Mutating a minibinder against a DUF3833 protein

A loop phenylalanine, flanked by a lysine and a glycine, is the most distinctive residue at this site on the DUF3833 domain-containing protein from Rhodobacterales. The structures and binding effects described here may be plausible, but all were computed rather than measured.

Target sequence: MLKRLPDPPAAFDDKTGSMTFDLRQHLSGSIKSEGVIFGPTGRLVSRFVADMEGEWDGNRGQLREAFRFASGATEQRCWSITLRDDGRYTATAGDIIGQAGGVIEGTSVKSLYRLKLGADAGNHIVSVEDWMYLSESGVILNRSKFRKFGIKVGELFATLRPVSGTPSSDL

Starting minibinder, 63 residues: HLSDEDLFNLIAKSHKAYIKSRGGVEPTPEEFAAFLRENADTLRDFYGFSDEEIAANIRRYNQ

Here is the predicted structure of the unmutated complex.
């Protein structure tokens, strides 16, 4: 096999009886997020926490997010999510241009969307490649890449942890 | 720490890959210079380049 640019690493994917990412299960109820945002040169430019609440009615859900940044700024986003039968979903929110599209594969979710940043960030519209990875503990690891016309403009890392005292997926 | 020229070279490489991924033809130096002018706000806001640094790199690509 030619080794040029590496393909993405294979996921930790055990389809024979291990857990899979299920938005209705893993993005449901109260969730706490903690994250950092790096600029395009690798410099830390922001830190945040978020309180999240997921509610589901069949294949439709809402995921509310209340961000608080270390700067003192706050933001809110409410996702409206529609699951499809083929392991895909669509989603909308007030600061999203058009629709987000997502695909679930094993313990991974990939989502693509365009995000309008706030005035504090120059009102830029950026493309987001958003990844969520379900860990064995039930914590979700989140990595997002931000680009504008191919220019890297930032990267986010975060955790999403369930809060309701429900045990994480102990194995 | 990358120099400003190194960062602009990385931006050029990333932009070329972006154009190619959309089925486009690799931009000429003049086309890339126009792209830098059109995206000066992005370069300032996210990379911290000064107007002078942006102008210098545009001149480098405009022959």
């Amino acid at each position: 096999m030619l080794k040029r640019l590496p393909d993405p690493p294979a996921a930790f994917d055990d389809k024979t009886g291990s857990m899979t990412f299920d938005l209705r299960q893993h993005l449901s109820g109260s969730i706490k997020s903690e994250g950092v945002i790096f600029g395009p040169t690798g410099r830390l430019v922001s830190r945040f926490v978020a309180d999240m609440e997921g509610e589901w009615d069949g294949n439709r859900g809402q995921l509310r997010e209340a961000f608080r940044f270390a700067s003192g700024a706050t933001e809110q986003r409410c996702w409206s999510i529609t699951l499809r039968d083929d392991g895909r979903y669509t989603a909308t929110a007030g600061d999203i241009i058009g629709q987000a599209g997502g695909v679930i594969e094993g313990t991974s979710v990939k989502s693509l969307y365009r995000l309008k940043l706030g005035a504090d960030a120059g009102n830029h519209i950026v493309s987001v490649e958003d990844w969520m990875y379900l860990s064995e503990s039930g914590v979700i690891l989140n990595r997002s890449k931000f680009r504008k016309f191919g220019i890297k403009v930032g990267e986010l890392f975060a955790t999403l942890r369930p809060v309701s005292g429900t045990p994480s997926s102990d194995l | 720490h990358l120099s400003d020229e190194d960062l602009f070279n990385l931006i050029a490489k990333s932009h070329k890959a972006y154009i190619k991924s959309r089925g486009g033809v690799e931009p000429t130096p003049e086309e890339f210079a126009a792209f830098l002018r059109e995206n000066a706000d992005t370069l300032r806001d996210f990379y911290g380049f000064s107007d002078e640094e942006i102008a210098a790199n545009i001149r480098r690509y405009n022959q």

The binder's first helix initially lay against target Thr41 and the stretch from Phe149 to Ile151. Its second helix also reached target Pro40, Leu117, His124, Lys152 and Val153. Each design mutated the best binder so far, the incumbent.

The first design combined Ser14Asp in helix 1 with Asn39Leu in helix 2. The serine had grazed target Gly150, and the asparagine Lys148 and Phe149. The pair was predicted to stabilize the complex greatly and became the incumbent. In a shifted pose, Asp14 hydrogen-bonded to the Gly150 backbone and rested against target Ile151, which Leu39 brushed. Binder Leu2 replaced Leu7 against target Thr41. The hydrogen bond may have helped, but neither mutation was tested alone.

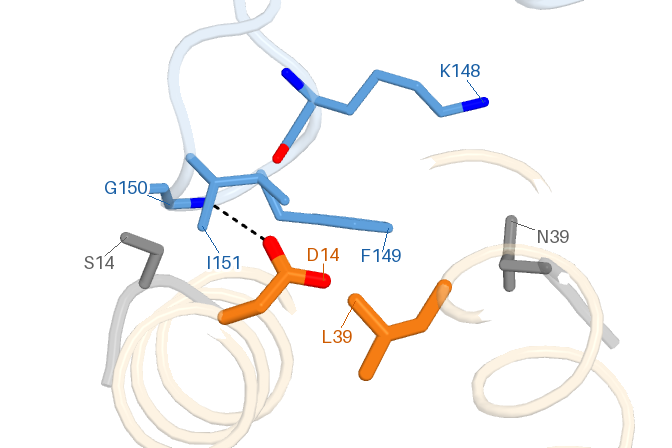
Ser14Asp and Asn39Leu near target Lys148 to Ile151, with the old binder laid onto the new pose, old side chains gray, new ones orange and target residues blue. In every panel, a dashed line is a polar contact in that particular model; the text counts only contacts that most of the models share.

Next came Leu10Tyr, Phe35Met and Asp45Glu. Leu10 had touched target Ile151 and Phe35 target Phe149, while Asp45 hydrogen-bonded to target His124. These mutations were predicted to be severely damaging. No reliable pose emerged, so contacts could not explain the result.

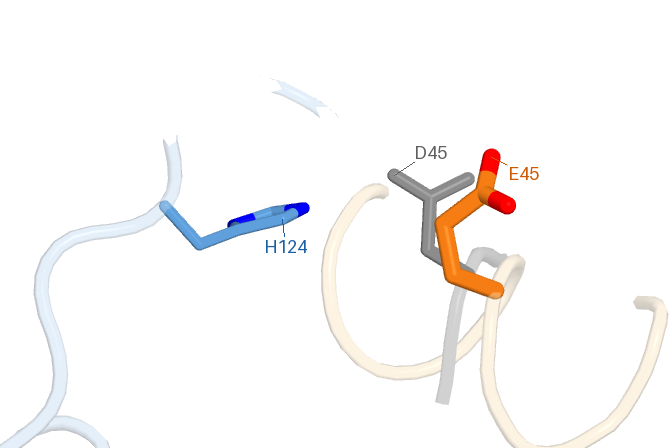
Asp45Glu beside target His124, with the variant laid onto the earlier pose.

Ala17Gly removed a methyl group lying against target Phe149, while Asn57Gln changed a helix 3 residue with no lasting target contact. Predicted to be highly advantageous, both were carried forward. Gly17 only skimmed target Phe149 and Gly150, Gln57 stayed off the interface, and target Ile151 gained binder Lys13 while losing Thr42. Perhaps glycine let the helix settle differently, though the contacts offered no clear explanation.

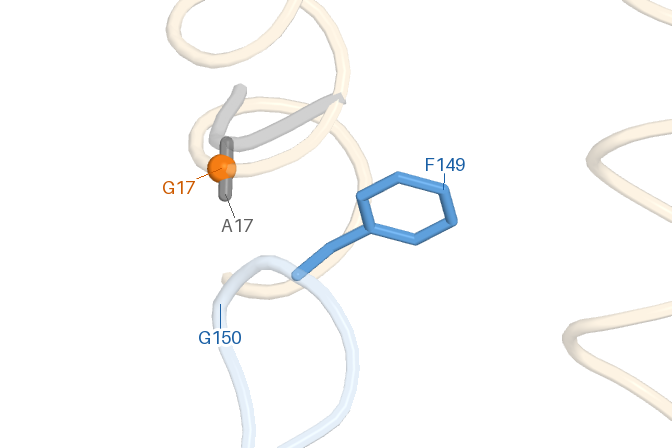
Ala17Gly beside target Phe149 and Gly150.

Asp14Ala, Glu38Asp and Phe46Asp followed. Asp14 had hydrogen-bonded to the target backbone at Gly150 and Ile151, Glu38 had formed a salt bridge with target Lys148, and Phe46 had nestled among target Pro40, Leu117, His124 and Val153. The combination was predicted to destabilize the complex. Ala14 lost the hydrogen bonds, Asp38 kept the bridge and bonded to His124, and Asp46 retained only Pro40. Putting a carboxylate beside that largely nonpolar patch was a likely cost.

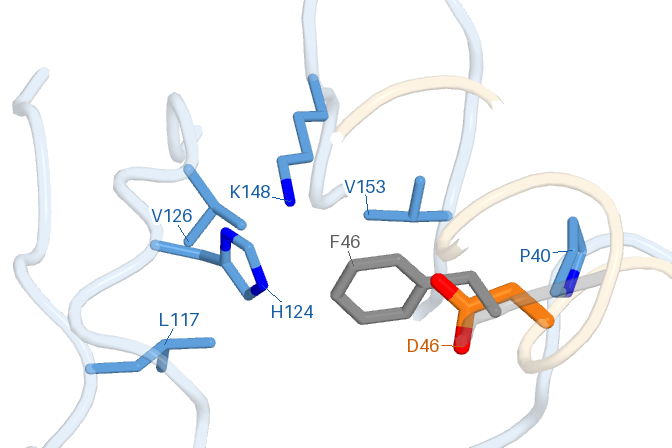
Phe46Asp with target Pro40, Leu117, His124 and Val153.

Another design joined Phe35Met, Asp41Leu and Phe46Ala. Phe35 had leaned on target Phe149, binder Asp41 had grazed target His124, and Phe46 had covered the nonpolar patch. Strong destabilization was predicted. The pose moved, with Met35 meeting target Phe149 and Ile151, Leu41 still grazing His124, and Ala46 scarcely reaching target Leu117 and Ala121. A methyl group was probably too small to stand in for the ring.

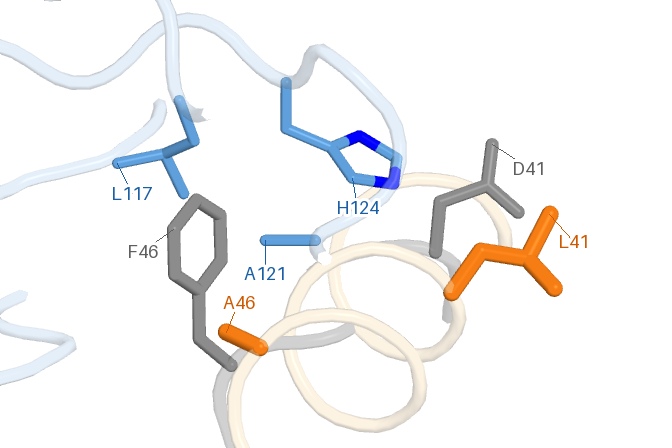
Phe46Ala and Asp41Leu near target Leu117, Ala121 and His124, with the old binder laid onto the new pose.

Asp14Lys reversed the charge of the residue bonded to the target backbone, and Phe35Glu replaced a ring touching target Phe149. This pair was predicted to be very damaging. The binder shifted, Lys14 touched only Phe149, and Glu35 made no persistent contact. The long lysine may have fitted poorly, and glutamate was likely a poor partner for an aromatic face.

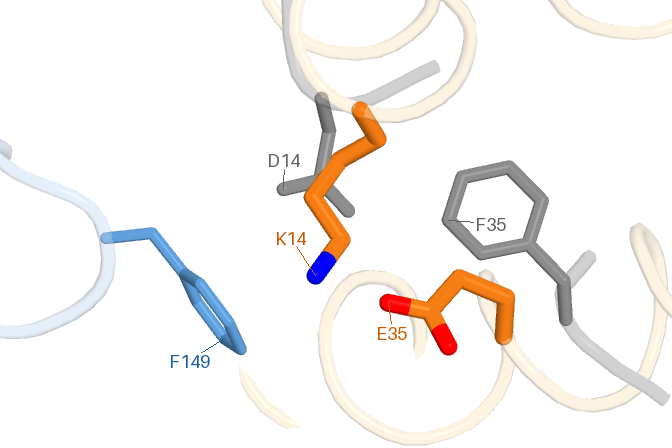
Asp14Lys and Phe35Glu near target Phe149, with the old binder laid onto the new pose.

Asp14Ala was then combined with Thr28Ser and Thr42Val. Asp14 had held its backbone hydrogen bonds, Thr28 lay in a loop without steady target contact, and Thr42 touched target Lys148. The design was predicted to stabilize the complex and took over as incumbent. Ala14 sat against target Ile151, Val42 stayed on Lys148, and Ser28 remained uninvolved, while binder Glu38 and Leu39 gained contact with target Phe149. Valine may have suited the lysine's hydrocarbon stem. The aspartate's bonds were dispensable here, suggesting that Asp14Ala was not the main problem when it accompanied Phe46Asp.

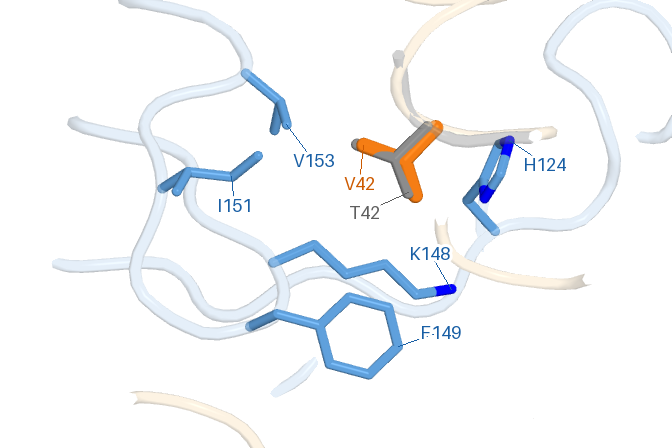
Thr42Val among target His124, Lys148, Phe149, Ile151 and Val153.

Phe35Lys, Phe46Leu and Tyr47Leu exchanged aromatic residues along helix 2. The phenylalanines had met target Phe149 and the nonpolar patch, respectively, while Tyr47 touched target Pro40 and Thr41 and hydrogen-bonded to the Lys152 backbone. The prediction was for a greatly destabilized complex. Lys35 still reached Phe149, but Leu46 lost Pro40, and Leu47, lying against target Pro40 and Val153, could not make the hydrogen bond. Leucine apparently preserved nonpolar character without the reach of the rings.

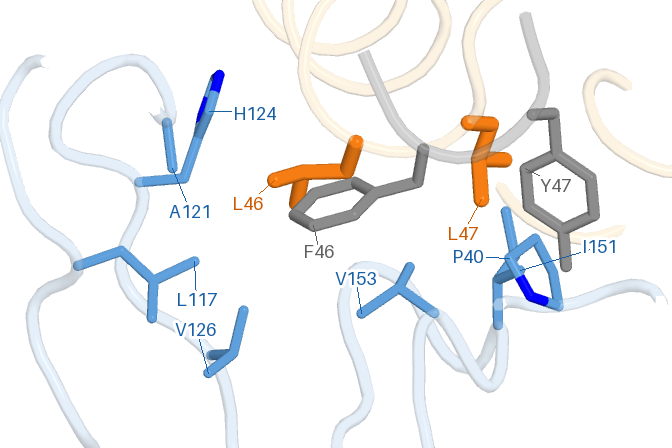
Phe46Leu and Tyr47Leu with target Pro40, Leu117, His124 and Val153.

In helix 1, Lys13Met and Ala14Ile altered neighbours that both touched target Ile151. Together they were predicted to be highly damaging. Both kept that contact and Ile14 added target Phe149, but binder Leu10 lost Ile151 and Leu39 lost Phe149. The branched isoleucine may have wedged the surfaces apart.

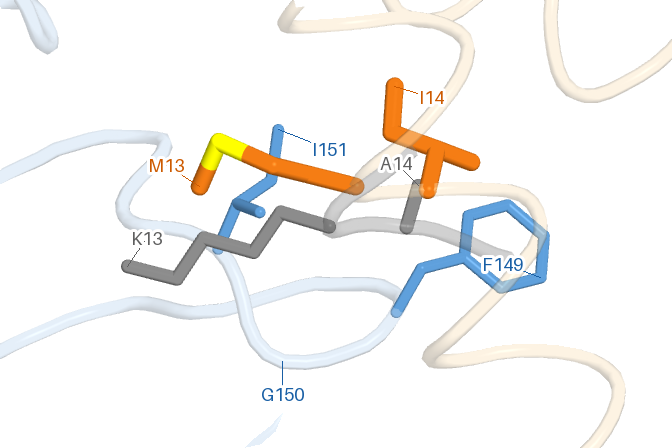
Lys13Met and Ala14Ile beside target Phe149, Gly150 and Ile151.

Leu39Val shortened a side chain resting on target Phe149, and Tyr47Leu replaced the tyrosine spanning target Pro40, Thr41 and Lys152. The mutations were predicted to destabilize the complex markedly. Val39 still met Phe149, whereas Leu47 kept only Pro40, which binder Phe46 no longer touched. Losing the tyrosine's ring and hydroxyl plausibly loosened that end of the interface.

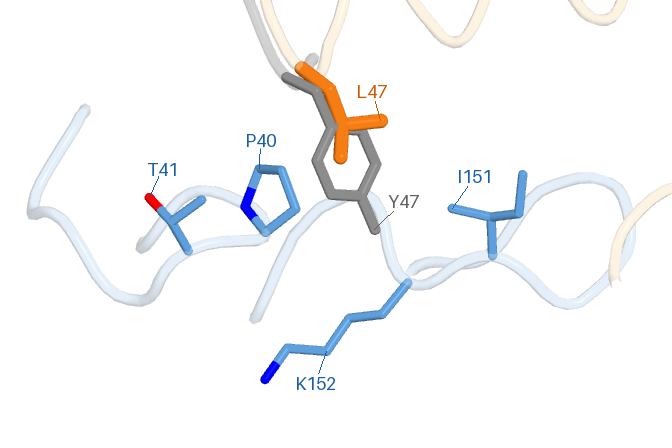
Tyr47Leu with target Pro40, Thr41, Ile151 and Lys152.

The next pair was Leu2Gly and Tyr18Leu. Leu2, in the binder's opening loop, had touched target Thr41, and Tyr18 had lain against target Phe149. The predicted effect was damaging. Neither replacement held a steady contact, so lost nonpolar burial at either position could have been responsible.

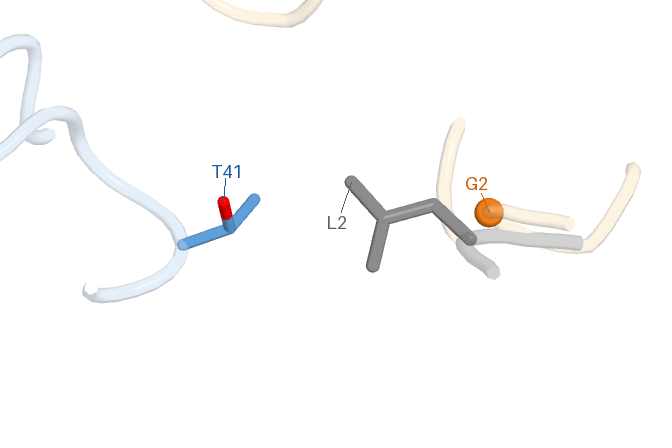
Leu2Gly beside target Thr41.

Phe35Leu and Tyr47Val removed the ring on target Phe149 and the tyrosine bonded to target Lys152. This design was predicted to destabilize the complex severely. Leu35 maintained its contact, while Val47 reached only target Pro40. Suspicion again fell on the missing tyrosine, although leucine may also have covered Phe149 less well.

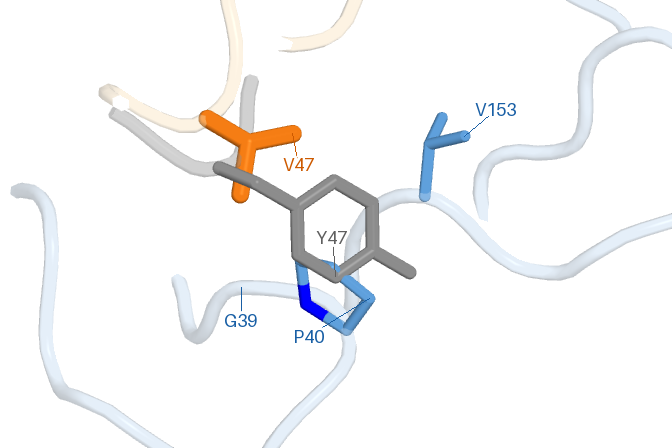
Tyr47Val near target Gly39, Pro40 and Val153, with the old binder laid onto the new pose.

Leu10Thr, at a contact with target Ile151, was paired with Tyr47Leu, at the contact with target Pro40, Thr41 and Lys152. The change was predicted to be damaging. Thr10 stayed on Ile151, Leu47 held only Pro40, and binder Phe46 again lost that proline, suggesting that the tyrosine also helped position its neighbour.

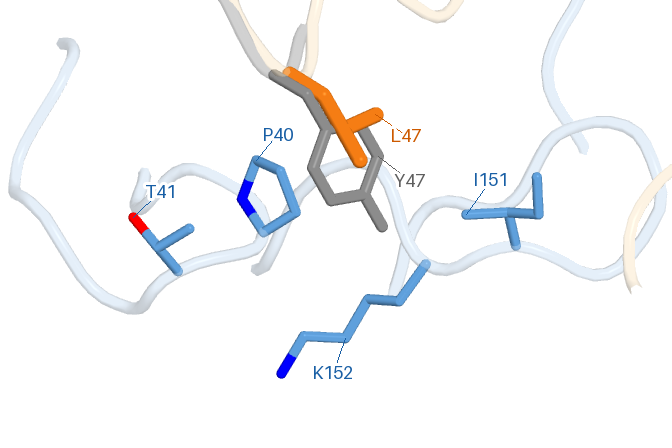
Tyr47Leu beside target Pro40, Thr41, Ile151 and Lys152.

Leu10Phe enlarged the residue on target Ile151, and Glu38Gln neutralized the glutamate that paired with target Lys148 and touched Phe149. Destabilization was predicted. Phe10 only brushed Ile151, and Gln38 kept Phe149 but lost the lysine. Since glutamine is about the size of glutamate, that lost contact probably reflected the missing charge.

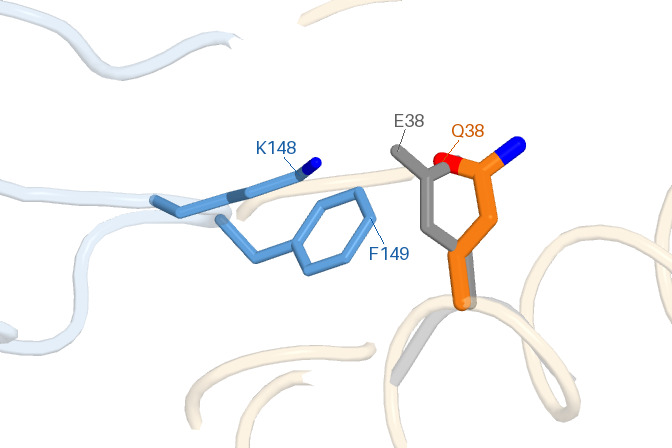
Glu38Gln with target Lys148 and Phe149.

Leu10Glu, Glu38Ser and Tyr47Val changed the partners of target Ile151, Lys148 and Lys152, respectively. The set was predicted to be very damaging. The binder could not be placed with confidence, leaving its contacts unknown, though serine could supply no salt bridge and valine no side-chain hydrogen bond.

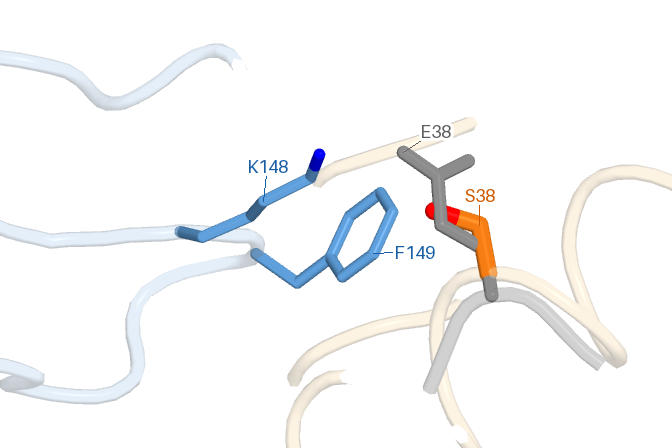
Glu38Ser with target Lys148 and Phe149.

Leu10Asn and Ala14Ser put polar groups in place of side chains resting on target Ile151. They were predicted to destabilize the complex. Asn10 barely reached Ile151, and Ser14 only skimmed it and target Phe149. Polar groups with no hydrogen bond to the target probably gained little from that surface.

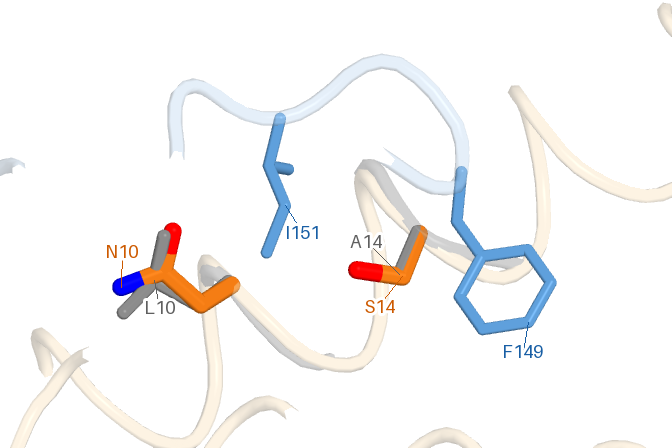
Ala14Ser and Leu10Asn near target Phe149 and Ile151.

The best design overall was therefore the seventh, carrying Ser14Ala, Ala17Gly, Thr28Ser, Asn39Leu, Thr42Val and Asn57Gln relative to the start. Together these were predicted to stabilize the complex greatly, and the interface was modelled with confidence.

Final sequence: HLSDEDLFNLIAKAHKGYIKSRGGVEPSPEEFAAFLRELADVLRDFYGFSDEEIAAQIRRYNQ

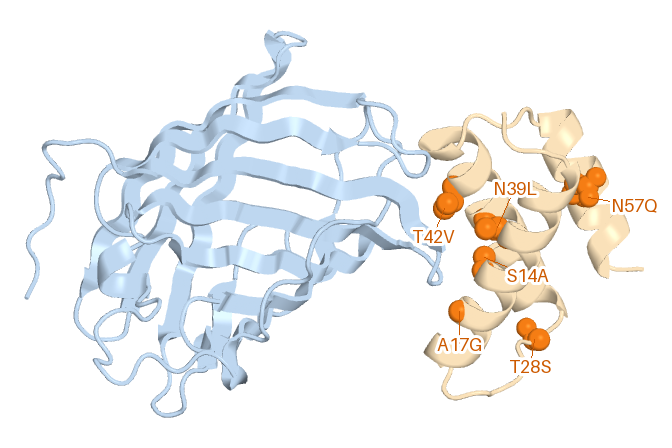
The whole final complex, with the target pale blue, the binder pale orange and side chains that differ from the start as orange spheres.

For this target, the predictions favored aromatic anchors on helix 2: Phe46 over target Pro40, Leu117, His124 and Val153, and Tyr47 against target Pro40 and Thr41 with a hydrogen bond to the Lys152 backbone. They favored surrounding target Phe149 with binder Tyr18, Phe35 and Leu39, and meeting target Ile151 with Leu10, Lys13 and a small Ala14, with glycine nearby at 17. Target Lys148 was best served by an acidic Glu38 and a nonpolar Val42, while binder Asp45 bonded to target His124 and binder Leu2 covered target Thr41.

Because mutations always came in groups, these preferences remained inferences. The predictions argued against giving up the rings at binder positions 18, 35, 46 and 47, placing bulk at 14, using polar or aromatic residues at 10, and removing the charge at 38.